Biochemist: The target is a bacterial TOBE domain protein.

Target sequence: MKLSARNILAGKVTAVETGNVTTHVKIDIGGTVVTASITNEAAADLALKVGDEACAIIKASDVIVGKN

Starting minibinder sequence: SALSEKEKREIRETLDEYMNLRELQVFARIVRSLRRAARAAYDFVASIADNMKGPSKRLINFAKGLNTLYEIFYGIEDIAEELVAEKAAEANQ

Predicted complex (target, then binder):
């Protein structure tokens, strides 16, 4: 109740790809893969490895709804 | 990470004291836009650095500074949205 509205999508890390500044983290959230772009420092702080359980956390206001 | 717990508390107290519900809703939208702009700037500069062979320390540090700005606005947005929810709930009493 004291946090802004968020989507918390639990999943499993399938890739951790480190660049010069960013780490791209792929999380399988039950048949769909979400890609996060985080700083190398954030990735190191979380000690992310392929196979880890992790959450993708997305502000509700950042979700765009499309329809066919 | 970018804002200490003390800083978050002081920001919350200031916003709570100086803004009513409507003003806070406007403030939250402005901060959201600033957060998104800072993130876009970070994404752009970080992408450039990630695709370079041996980017300079100054370029890397600039990207890190943009991320810090993004994180600050993220924290301020969270505080503002919590206050909006709290004041909206109080208005229903």

All structures and changes in binding discussed here are computed predictions, unconfirmed by measurement. What happens in the first trial, which takes binder Tyr42 to Phe?

Structural biologist: It is predicted to boost binding. Both rings, on helix 2, rest against target Val21, Thr22 and Thr39. Only the hydroxyl is removed, so this patch, rich in methyl groups, probably prefers the less polar ring. The Phe42 variant becomes the parent, the design on which further mutations are made.

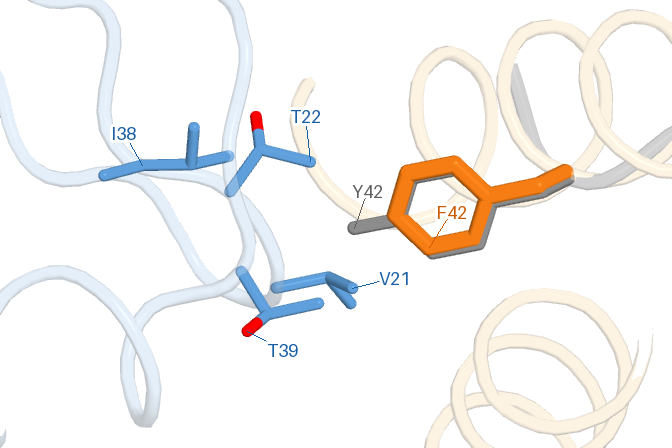
Tyr42 to Phe, with the old side chain in gray, the new one in orange, and target Val21, Thr22, Ile38 and Thr39 in blue. Here and below, any dashes link polar atoms that lie close in one sampled model; the text goes by what most predictions agree on, which may be fewer bonds.

Biochemist: What about Ala49 to Ser, farther along that helix?

Structural biologist: That ranks lower than the parent, so Ala49 stays. Either residue hydrogen bonds to target Asn20 through its backbone, and the added hydroxyl finds no target partner. Elsewhere, binder Glu81 loses its hydrogen bond to target Ser4, though the local contacts don't explain why.

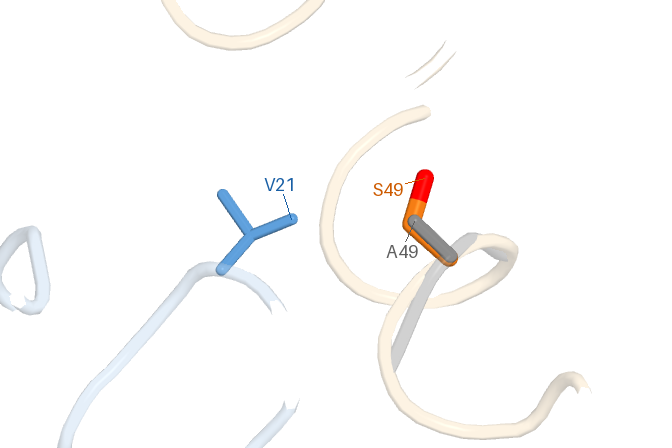
Ala49 to Ser, beside target Val21.

Biochemist: How does Ala46 to Leu fare together with Tyr74 to Phe?

Structural biologist: The pair is predicted to weaken binding greatly and is dropped. In the parent, Ala46 on helix 2 touches target Val21, and Tyr74 on helix 3 lies against target Lys59. The variant cannot be placed reliably on the target. Leucine may be too bulky, or the tyrosine hydroxyl may matter, but this trial cannot separate the two.

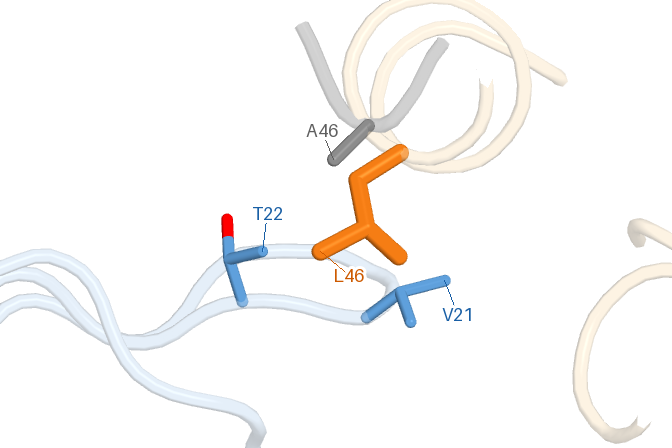
Ala46 to Leu, near target Val21 and Thr22.

Biochemist: And Asp43 to Gln with Phe62 to Ala?

Structural biologist: This is expected to be a weaker binder, and neither mutation is kept. These positions, on helices 2 and 3, make no consistent target contact before or after. Binder Arg35 now sits near the like charge of target Lys59. Removing a large ring might also loosen the binder's own packing, but that is conjecture.

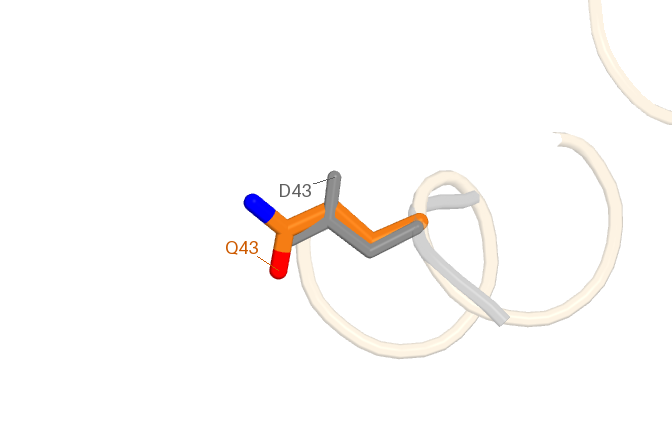
Asp43 to Gln, with no target residue near enough to show.

Biochemist: What comes of combining Arg35 to Lys and Asp78 to Gln?

Structural biologist: They are predicted to be strongly deleterious, so the parent stands. Its Arg35, on helix 2, leans on target Lys59 and forms a salt bridge with Asp62. Its Asp78, on helix 3, hydrogen bonds to target Ser4 and pairs with Arg6 and Lys59. The variant has no dependable bound arrangement. Removing a negative charge between basic residues could be costly, though so could changing the arginine.

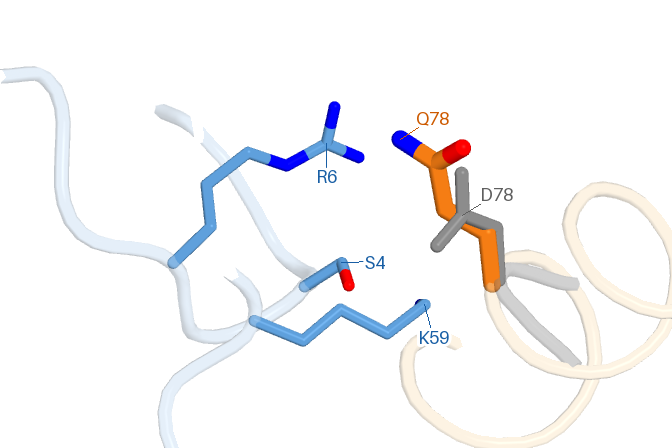
Asp78 to Gln, overlaid on the parent's pose, with target Ser4, Arg6 and Lys59.

Biochemist: How about Met52 to His plus Glu77 to Gln?

Structural biologist: That variant ranks far lower and is set aside. Loop residue 52 keeps its backbone hydrogen bond to target Asn20, and residue 77 on helix 3 still touches target Lys59. However, binder Asp78 and Glu81 both lose their hydrogen bonds to target Ser4. Neutralizing Glu77 might unsettle that polar network, but His52 could contribute too.

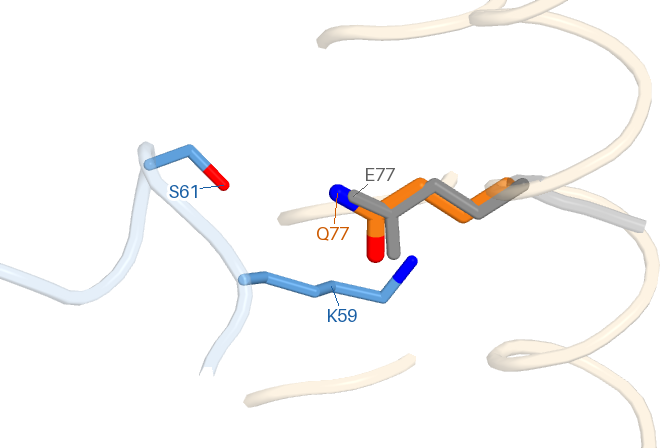
Glu77 to Gln, near target Lys59 and Ser61.

Biochemist: What does Asp50 to Gln do by itself?

Structural biologist: It is predicted to diminish binding. Asp50, on helix 2, touches target Gly19 and hydrogen bonds to the backbone of Asn20, Val21 and Thr22, as well as the Thr22 side chain. Glutamine preserves these contacts and adds a bond from its own backbone to Asn20. Yet binder Ile60 parts from target Val21, and binder Lys64 loses its salt bridge to target Glu41. Accommodating the longer side chain may shift the binder, and Asp50 is retained.

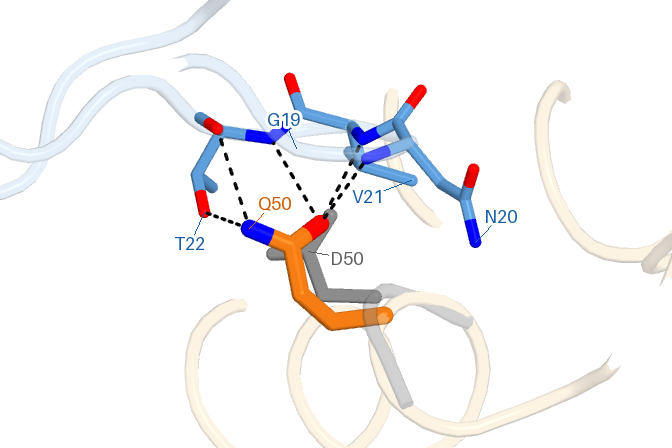
Asp50 to Gln, with target Gly19, Asn20, Val21 and Thr22.

Biochemist: What happens when Tyr74 to His accompanies Asp78 to Gln?

Structural biologist: A much weaker binder is expected, and both mutations are discarded. With no trustworthy placement of the variant, I can't say what remains of the parent's contacts from these positions to target Ser4, Arg6 and Lys59. Both trials containing Gln78 fare very poorly, which suggests that the aspartate matters, although neither isolates it.

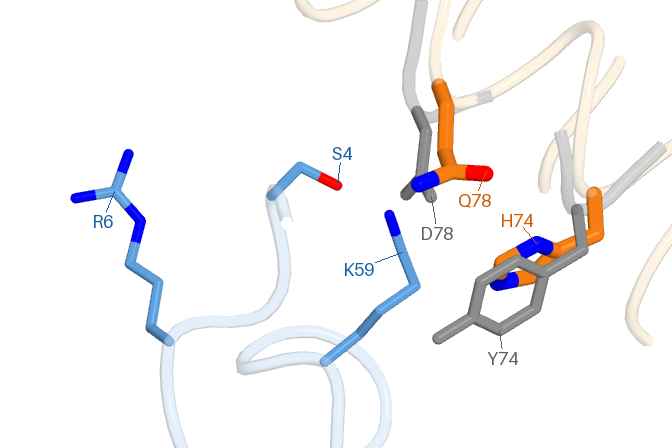
Asp78 to Gln and Tyr74 to His, with target Ser4, Arg6 and Lys59.

Biochemist: And Glu81 to Asn, also on helix 3?

Structural biologist: The mutation is predicted to be deleterious, so Glu81 remains. The glutamate hydrogen bonds to target Ser4 and forms a salt bridge with Lys59. Asparagine holds no lasting contact, probably because it is both shorter and uncharged.

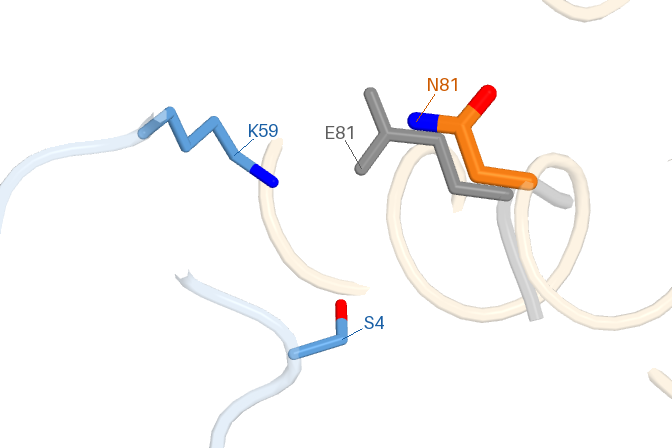
Glu81 to Asn, with target Ser4 and Lys59.

Biochemist: How does Glu81 to Tyr compare with the parent?

Structural biologist: It also ranks lower and is not kept. Tyrosine is long enough and can hydrogen bond, yet it too fails to engage target Ser4 or Lys59. Taken together, the two replacements suggest that this site favors a negative charge.

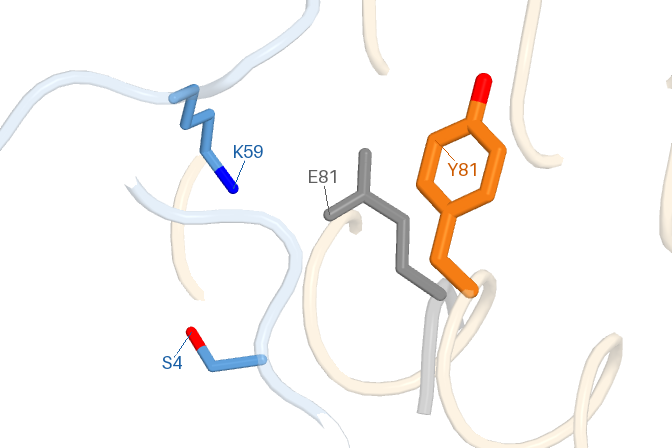
Glu81 to Tyr, with target Ser4 and Lys59.

Biochemist: What about Lys64 to Leu along with Glu82 to Gln?

Structural biologist: Together they are predicted to strengthen binding, and both helix 3 mutations enter the parent. Position 64 trades a salt bridge with target Glu41 for packing against Thr39. Position 82 gives up contact with target Leu3 and only grazes Ser4. An exposed salt bridge often contributes little because water competes for the charges, so nonpolar packing may be worth more here. Still, neither mutation can be credited alone.

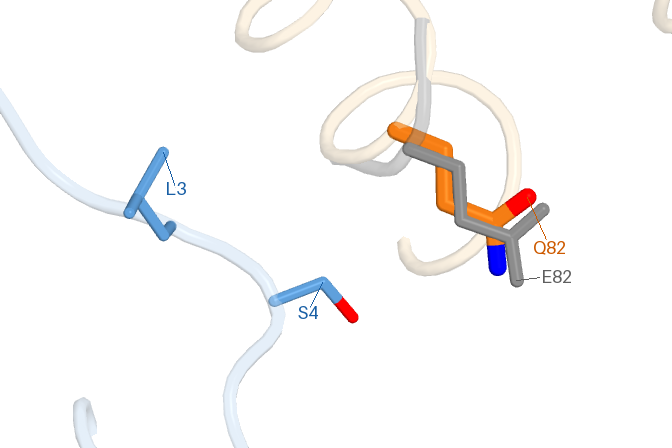
Glu82 to Gln, near target Leu3 and Ser4.

Biochemist: Back on helix 2, what is the effect of Arg39 to Ala?

Structural biologist: Binding is predicted to weaken, so Arg39 stays. The arginine hydrogen bonds to the backbone of Ser37, in a target strand. Alanine has neither the reach nor a side-chain donor, and the loss of that contact plausibly explains the result.

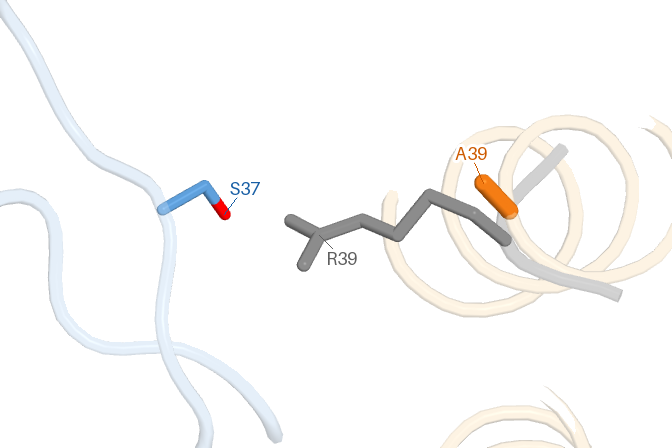
Arg39 to Ala, with target Ser37.

Biochemist: And Arg12 to Tyr, on helix 1?

Structural biologist: That is predicted to be neutral. Neither residue engages the target consistently, which fits the indifference to such a different side chain. The parent keeps Arg12.

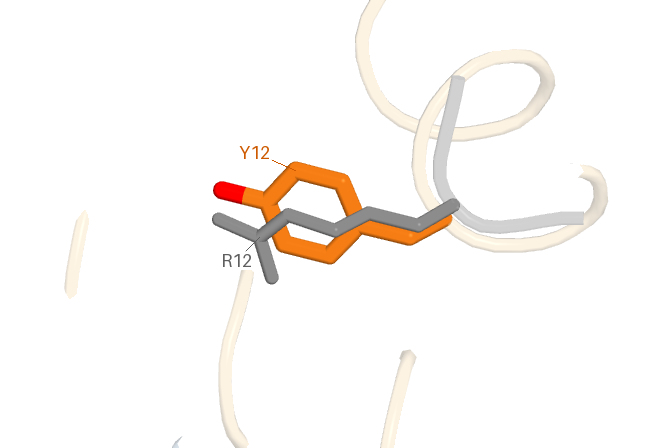
Arg12 to Tyr, with no target residue close enough to draw.

Biochemist: What does the trial of Phe42 to Gly show?

Structural biologist: It is predicted to diminish binding sharply, and Phe42 is retained. The ring's packing against target Val21, Thr22 and Thr39 disappears. Binder Asp50 picks up contact with target Gly19, while binder Glu81 loses its hydrogen bond to target Ser4. Glycine probably leaves a gap where either aromatic ring fits, and it may destabilize the helix as well.

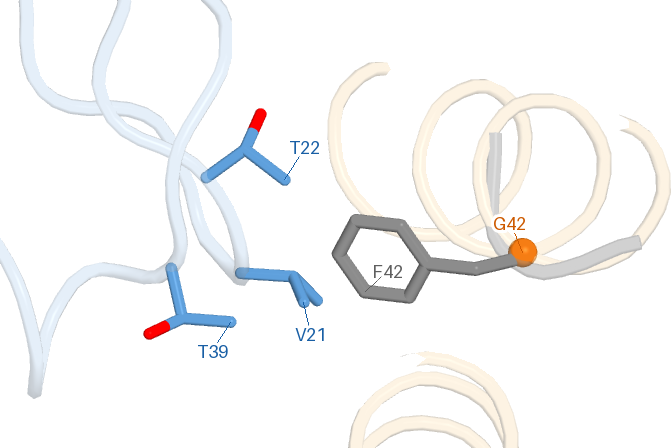
Phe42 to Gly, opposite target Val21, Thr22 and Thr39.

Biochemist: How does Glu17 to Arg turn out?

Structural biologist: This charge reversal is predicted to be beneficial, and Arg17 joins the parent. The position lies on helix 1, with no persistent target contact in either form. Elsewhere, binder Tyr74 gains a hydrogen bond to target Arg6. The effect is presumably indirect, and the contacts don't reveal how it arises.

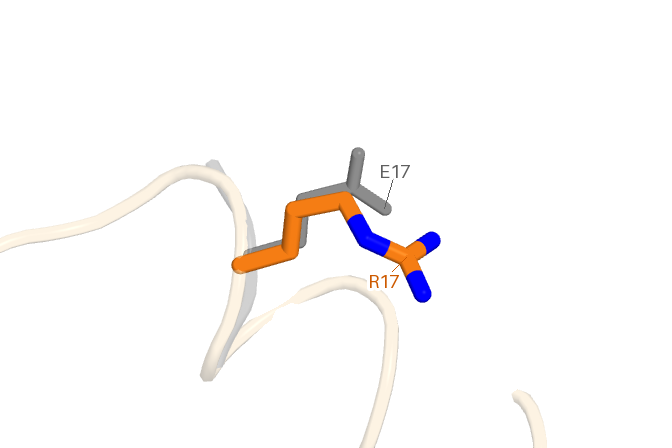
Glu17 to Arg, with no target residue within drawing range.

Biochemist: What about Ser33 to Gly, on helix 2?

Structural biologist: It ranks about level with the parent, which keeps Ser33. Neither residue has a stable target contact. Binder Asp50 loses its packing against target Val21, Tyr74 its hydrogen bond to target Arg6, and Gln82 a contact it has in the parent with target Lys2. Those particular interactions may therefore be marginal.

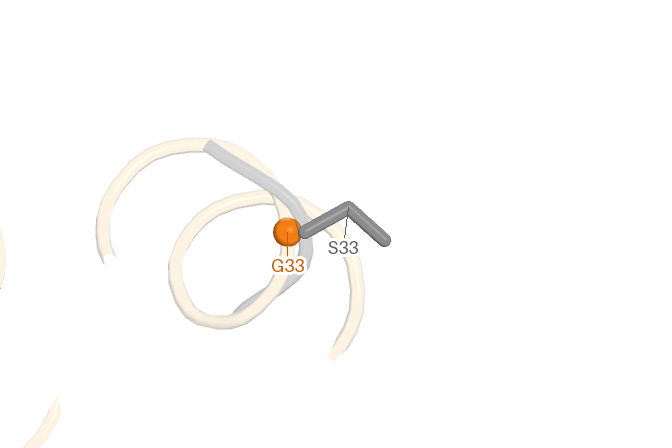
Ser33 to Gly, with no target residue near enough to appear.

Biochemist: And Arg36 to Asn combined with Pro55 to Asn?

Structural biologist: That is expected to be a far weaker binder, so the parent is unchanged. Its Arg36, on helix 2, hydrogen bonds to the backbone of target Ser61 and forms a salt bridge with Asp62, while its loop residue Pro55 rests on target Asn20. No convincing complex emerges for the variant. Losing arginine's charge and reach, proline's rigidity, or both could be responsible.

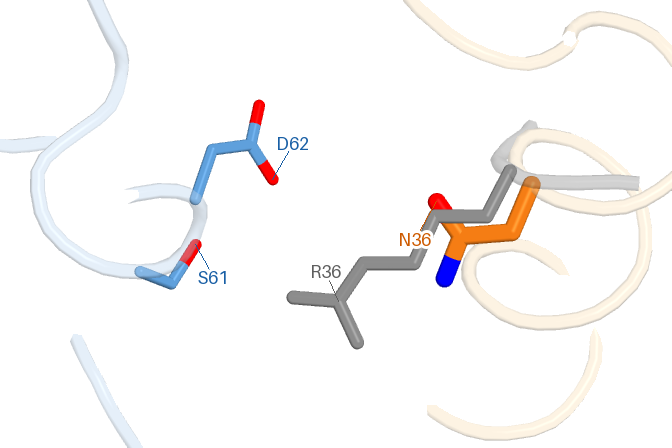
Arg36 to Asn, with target Ser61 and Asp62.

Biochemist: Which design is best overall?

Structural biologist: The one carrying Tyr42 to Phe, Lys64 to Leu, Glu82 to Gln and Glu17 to Arg. It ranks far higher than the start, and its interface is predicted with confidence.

Its sequence is: SALSEKEKREIRETLDRYMNLRELQVFARIVRSLRRAARAAFDFVASIADNMKGPSKRLINFALGLNTLYEIFYGIEDIAEQLVAEKAAEANQ

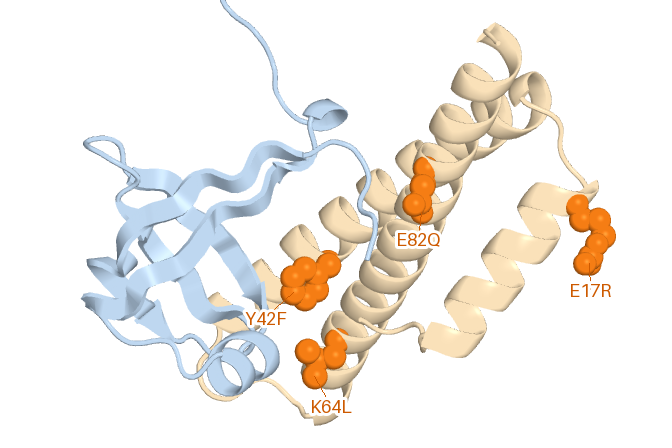
The final complex, with the target in pale blue, the binder in pale orange, and side chains that differ from the start as orange spheres.

Biochemist: So what does this target want from a binder?

Structural biologist: Around target Val21, Thr22 and Thr39, the predictions favor nonpolar packing. Binder position 42 does best with phenylalanine among the residues tried, with Ala46, Ile60 and Leu64 covering the same patch. The adjoining target loop at Asn20 takes hydrogen bonds from the binder's backbone at 49 and 52, and from Asp50, where the short acid is preferred to glutamine.

Around target Ser4, Arg6 and Lys59, they favor acidic side chains at binder positions 78 and 81, with Tyr74 and Glu77 alongside. Arginines at binder positions 35 and 36 complement target Asp62, and Arg39 reaches the backbone of target Ser37. Single mutations support the choices at 39, 42, 50 and 81, whereas the evidence for 35, 36, 46, 64, 74, 77 and 78 comes from paired changes. Away from the interface, arginine is favored over glutamate at 17, for unclear reasons.

The predictions argue against removing the ring at 42, trimming Arg39 to alanine, putting serine at 49, or neutralizing the acids that face the target's basic patch.